Side-chain recognition between a minibinder and the acetyltransferase PseH

The starting design is a 65-residue minibinder whose three helices and trailing loop lie against a mostly helical face of the acetyltransferase PseH.

Target sequence: MIKLKNFTELNSQEIELIFKWRNHPDINQFMKTKYIDFEEHLRFLKKLHQDSSKKYFLVFQDEQIIGVIDFVNITTKSCEFGLYAKPNLKGVGQILMNEIIKYAFENLKVNTLKAYVFKDNRKALKLYQQNHFTIYDEDKDFYHICLKQSDCKALPS

Starting binder sequence: NQEEEDRAFFKELRKQARENGISDPLALFRRFEETGDLEARRLYLQAFDIFKSVRREYGIMPPRN

Binder helix 1 runs along target Glu39, Leu42, Arg43, Lys46 and Gln50, while helix 2 meets target Phe19, Lys20, Tyr35 and Phe38. Helix 3 spans the site, from target Ser12, Ile15 and Glu16 to Leu45 and His49, and the trailing loop also rests against His49. All structures and binding effects described here, however plausible, are computed predictions and have not been measured.

Every mutation is in the binder. Each variant is made from, and compared with, the best design so far, called the parent.

1. The mutation p.Leu45Trp replaces a helix 3 leucine that rests against target Glu16. The variant underperforms the parent in silico by a wide margin and is set aside. No reliable bound arrangement emerges, so new contacts cannot be assigned. The bulky double ring of tryptophan may be more than the space beside Glu16 can accommodate.

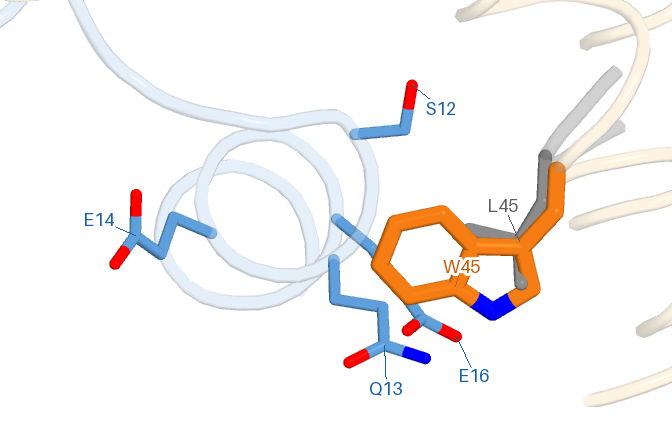
The p.Leu45Trp variant overlaid on the parent's pose near target Ser12, Gln13, Glu14 and Glu16, with the old side chain gray, the new one orange and target residues blue. These views use one predicted model apiece and draw its polar contacts as dashes; the text counts only contacts that most of the models share.

2. In p.Tyr44Phe, a helix 3 tyrosine that lies against target Glu16 and hydrogen-bonds to it loses its hydroxyl. This variant outperforms the parent in silico and takes its place. Phe44 still touches Glu16 and now meets target Phe19 and Phe38, while binder Leu45 gains contact with target Gln13. Without a polar group to satisfy, the ring probably settles more readily against this aromatic patch.

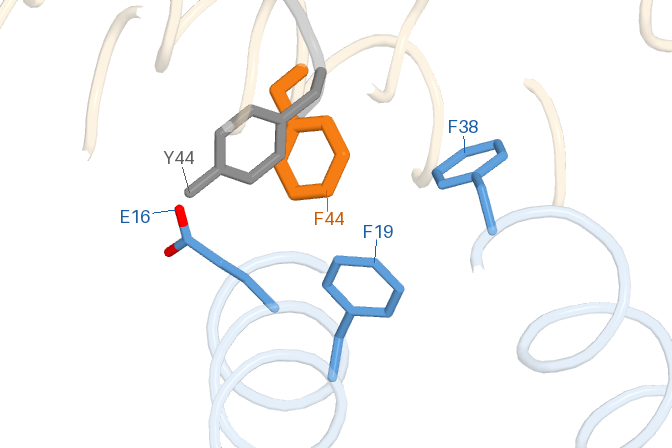
The site of p.Tyr44Phe, with target Glu16, Phe19 and Phe38.

3. The pair p.Asp6Glu + p.Arg41Tyr alters residues that form salt bridges: Asp6 of helix 1 with target Lys46, and Arg41 of helix 3 with target Glu16, against which it also lies. In silico the variant greatly underperforms, and the parent is kept. Its placement on the target is uncertain. Removing the positive charge beside Glu16 is chemically more drastic than lengthening an acidic side chain, but the effects cannot be separated.

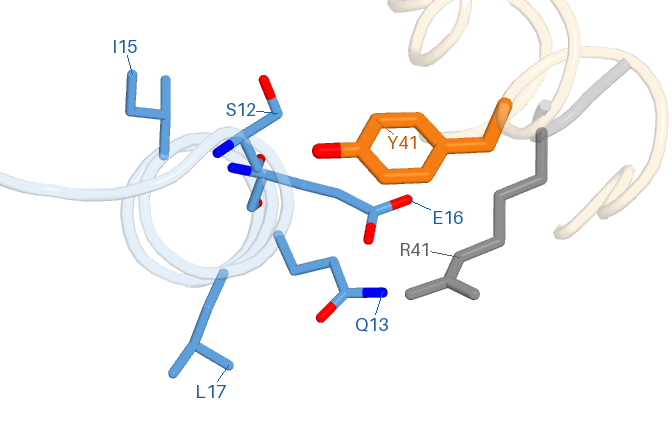
The p.Arg41Tyr mutation, overlaid on the parent's pose, near target Ser12, Gln13, Ile15, Glu16 and Leu17.

4. The variant p.Phe10Leu + p.Asp24Arg changes a helix 1 ring that contacts target Glu39, Leu42 and Arg43, along with a loop aspartate that has no lasting target contact. It underperforms heavily in silico, and neither mutation is retained. There is no dependable model of the complex. Leucine may cover the target helix less fully than phenylalanine, although the charge reversal in the loop could also be responsible.

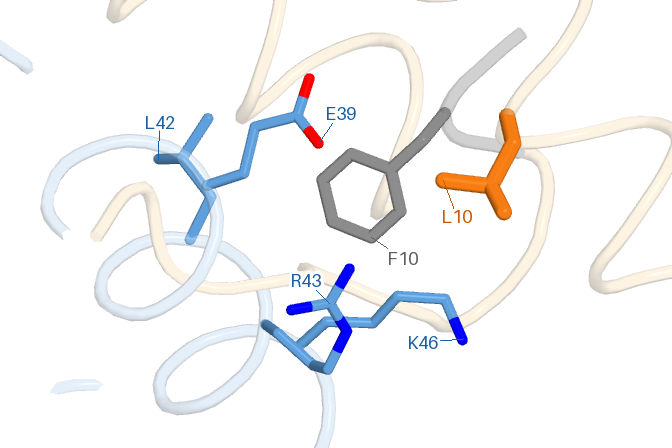
The p.Phe10Leu mutation, superimposed on the parent's pose, with target Glu39, Leu42, Arg43 and Lys46.

5. With p.Phe44Ala, the ring lying against target Glu16, Phe19 and Phe38 gives way to a methyl side chain. The result underperforms the parent severely in silico, so Phe44 stays. The binder no longer finds a well-defined position. Alanine presumably cannot reach the aromatic patch, which suggests that the ring matters here even though the original hydroxyl is dispensable.

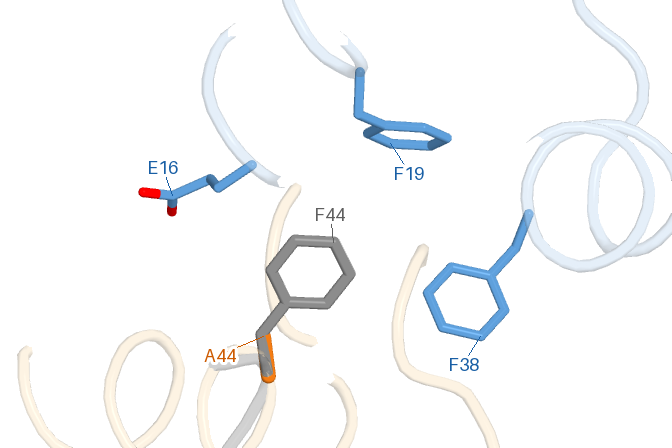
The p.Phe44Ala variant placed on the parent's pose, beside target Glu16, Phe19 and Phe38.

6. The mutation p.Phe51Tyr adds a hydroxyl to a helix 3 ring seated against target Leu42, Leu45 and Lys46. The variant roughly matches the parent in silico and is not adopted. Tyr51 keeps the Leu42 contact and hydrogen-bonds to the backbone of Lys46, giving up its other packing. Elsewhere, binder Asp6 gains a salt bridge to target Arg43, and binder Pro62 leaves target His49. Polar gains may simply offset nonpolar losses.

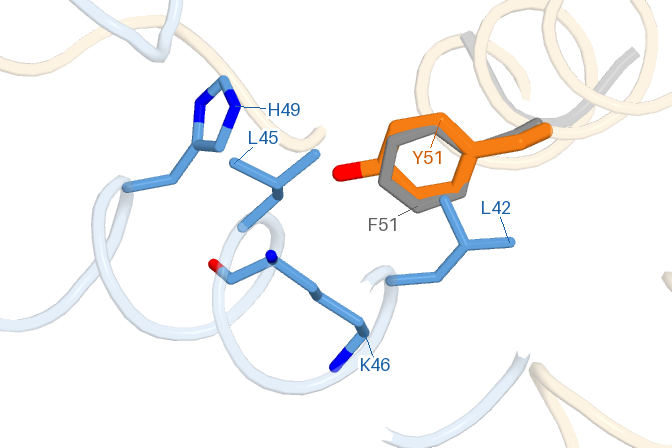
A view of p.Phe51Tyr with target Leu42, Leu45, Lys46 and His49.

7. In p.Arg55Leu, leucine replaces a helix 3 arginine that leans on target His49 and hydrogen-bonds to it. The variant outperforms in silico by a large margin and becomes the parent. Leu55 fits against target Lys46 and His49. In the binder's loop, Ile60 reaches target Gln50, Met61 exchanges its backbone hydrogen bond to His49 for packing, and Pro62 loses touch with that histidine. Leucine probably suits the hydrocarbon stem of Lys46, and it also removes a positive charge from that lysine's neighborhood.

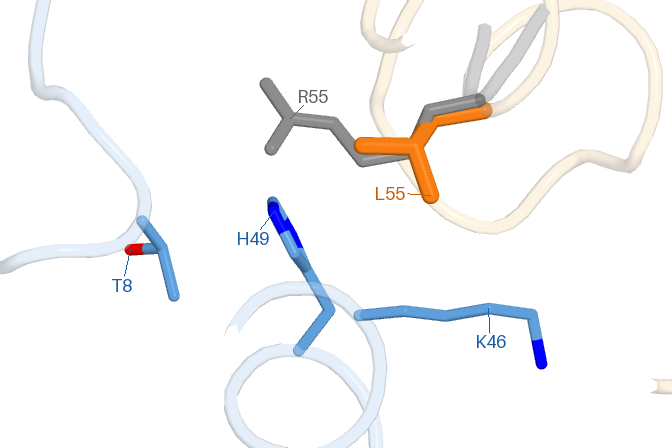
The site of p.Arg55Leu, with target Thr8, Lys46 and His49.

8. The mutation p.Phe10Lys puts a flexible, positively charged chain in place of the ring that covers target Glu39, Leu42 and Arg43. In silico it underperforms the parent sharply and is dropped. The modelled complex is too uncertain to supply contacts. Likely costs are the loss of a broad nonpolar surface over Leu42 and the arrival of a like charge near target Arg43 and Lys46.

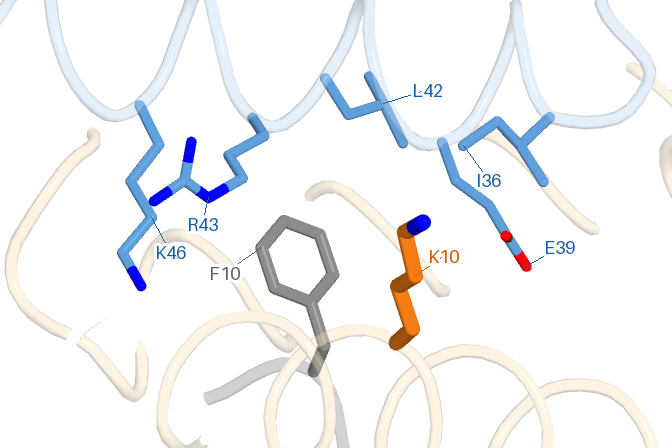
A view of p.Phe10Lys with target Ile36, Glu39, Leu42, Arg43 and Lys46.

9. With p.Leu26Gly, helix 2 loses a side chain that, in the current parent, only grazes target Phe19 and Ile36. The variant performs about equally in silico, and the parent stands. Gly26 lightly brushes target Phe38, and contacts appear between binder Phe10 and target Lys46, binder Ala47 and target Phe38, and binder Phe48 and target His41. The leucine seems to contribute little that small adjustments cannot replace.

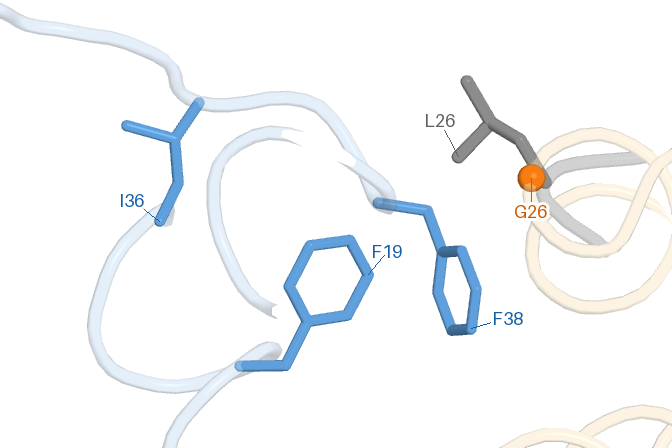
The p.Leu26Gly mutation near target Phe19, Ile36 and Phe38.

10. The variant p.Leu26Gly + p.Phe48Ile combines removal of that same marginal leucine with a change in helix 3, where Phe48 contacts target Ser12, Ile15, Glu16, Phe38 and Leu42. It outperforms the parent in silico, and both mutations are carried forward. Ile48 keeps those partners except Leu42, and Gly26 again skims Phe38. Binder Phe10 gains target Lys46, while binder Arg14 comes close to the like-charged target Arg43. Since p.Leu26Gly alone is neutral, the gain points to Ile48, possibly in concert with the glycine. A smaller side chain may let the helices seat more comfortably, though the contacts do not establish this.

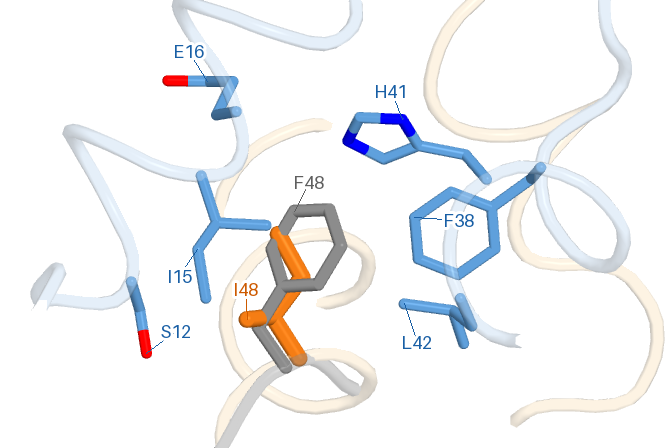
The p.Phe48Ile mutation among target Ser12, Ile15, Glu16, Phe38, His41 and Leu42.

11. The mutation p.Phe10Trp enlarges the helix 1 ring, which now lies across target Glu39, Leu42, Arg43 and Lys46. Variant and parent are about level in silico, so Phe10 remains. Trp10 holds all these contacts but Glu39. Binder Arg14 loses its salt bridge to that glutamate, and binder Ile60 parts from target Gln50. A larger aromatic face apparently does the same job without net benefit.

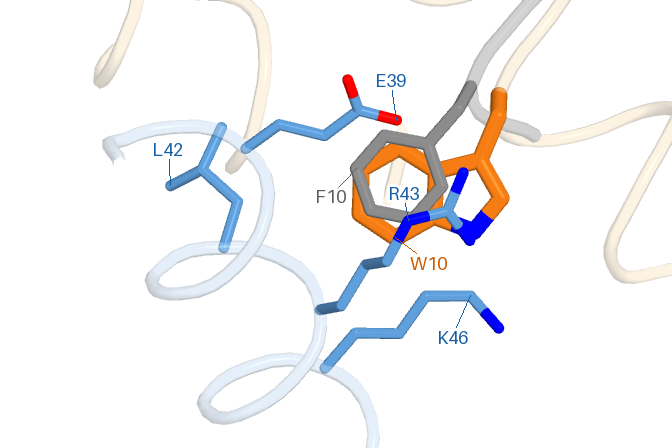
The site of p.Phe10Trp, with target Glu39, Leu42, Arg43 and Lys46.

12. In p.Glu5Gln, a neutral amide replaces a helix 1 carboxylate that forms a salt bridge with target Lys46. Performance in silico is essentially unchanged, and the parent is kept. Gln5 hydrogen-bonds to target Lys46 and Gln50, which plausibly compensates for the lost ion pair.

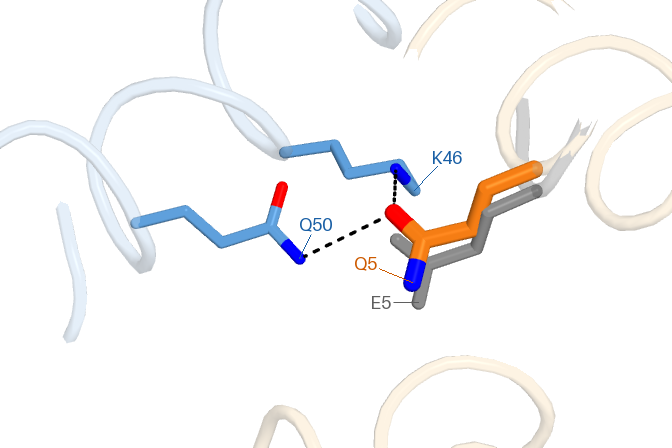
The p.Glu5Gln mutation beside target Lys46 and Gln50.

13. The pair p.Glu33Asp + p.Leu45Tyr shortens a helix 2 glutamate that lies along target Lys20 in a salt bridge, and replaces the helix 3 leucine now touching target Ser12 and Glu16. The variant is on a par with the parent in silico and is not taken forward. Asp33 keeps only the salt bridge. Tyr45 contacts target Ser12, Gln13 and Glu16, hydrogen-bonding to the last, while binder Phe44 loses target Phe19 and binder Ile48 loses target Glu16. Position 45 can evidently house a single ring in this setting, though gains and losses may cancel.

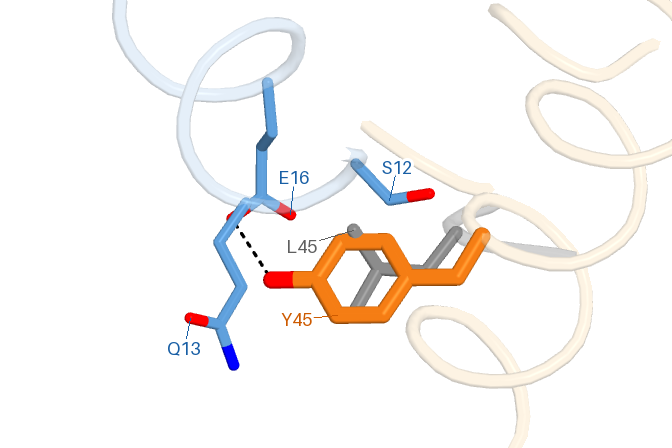
A view of p.Leu45Tyr with target Ser12, Gln13 and Glu16.

14. The mutation p.Leu28Phe changes a helix 2 residue that makes no persistent contact with the target. In silico the variant neither outperforms nor underperforms appreciably, and Leu28 is retained. Phe28 also stays clear of the target, the likely reason that the exchange matters so little.

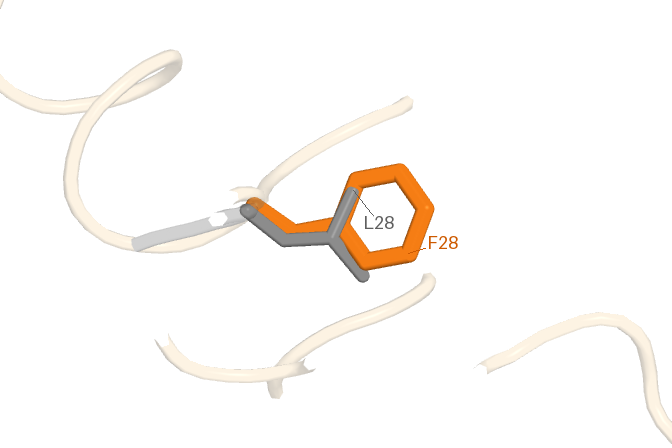
The site of p.Leu28Phe, with no target residue near enough to be drawn.

15. With p.Lys52Phe, a ring replaces the helix 3 lysine that hydrogen-bonds to the backbone of target Leu10. The result is comparable to the parent in silico and does not displace it. Phe52 lies against target Asn11, Ser12 and Ile15, while binder Asp49 loses its hydrogen bond to Ser12. Added surface contact appears to balance the lost hydrogen bonding.

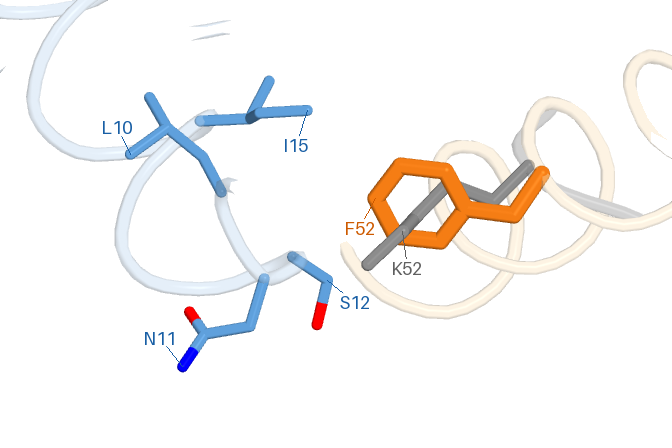
The p.Lys52Phe mutation near target Leu10, Asn11, Ser12 and Ile15.

16. The mutation p.Phe29Trp enlarges a helix 2 ring that rests on target Glu16, Phe19 and Lys20. The variant approximately ties with the parent in silico, so Phe29 is kept. Trp29 has the same partners, but binder Glu33 loses both its packing and its salt bridge with Lys20. Any benefit from the larger ring may be spent in displacing that neighbor.

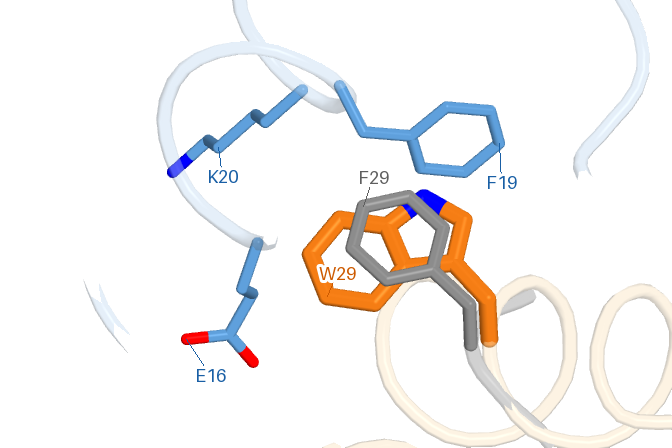
A view of p.Phe29Trp with target Glu16, Phe19 and Lys20.

The best design of the series is variant 10, which carries p.Leu26Gly + p.Tyr44Phe + p.Phe48Ile + p.Arg55Leu. It far outperforms the starting design in silico, and its interface is predicted with confidence.

Final binder sequence: NQEEEDRAFFKELRKQARENGISDPGALFRRFEETGDLEARRLFLQAIDIFKSVLREYGIMPPRN

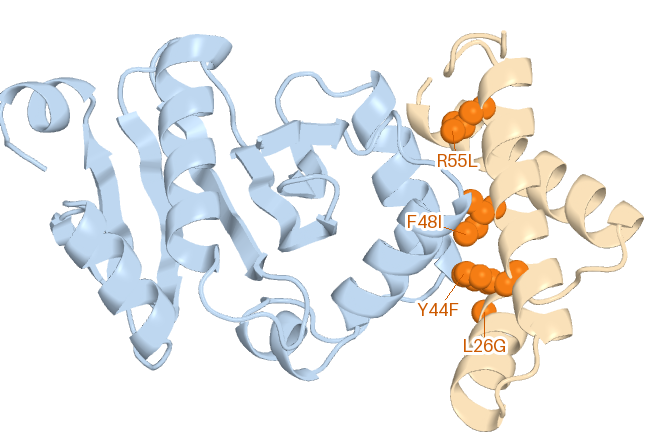
The whole final complex, with the target pale blue, the binder pale orange and the side chains that differ from the start shown as orange spheres.

Against this face of PseH, the predictions favor a nonpolar ridge along binder helix 3. It comprises phenylalanine at 44 against target Phe19 and Phe38, isoleucine at 48 beside target Ile15 and Phe38 (tested only with Gly26), an aromatic ring at 51 over target Leu42, and leucine in preference to arginine at 55 against target Lys46 and His49. On helix 1 they favor an aromatic residue at 10, either phenylalanine or tryptophan, across target Leu42 and Arg43.

Around this core, the modelled binder pairs Glu5 and Asp6 with target Lys46, Arg14 with target Glu39, Glu33 with target Lys20, and Arg41 with target Glu16. Several of these pairings can be traded for other contacts at little predicted cost, and binder positions 5, 26, 28, 29, 33 and 52 tolerate the alternatives tried, as position 45 tolerates tyrosine. The predictions argue against alanine at 44, lysine at 10 and tryptophan at 45. They also disfavor p.Asp6Glu + p.Arg41Tyr and p.Phe10Leu + p.Asp24Arg, although in neither pair can the loss be assigned to one mutation.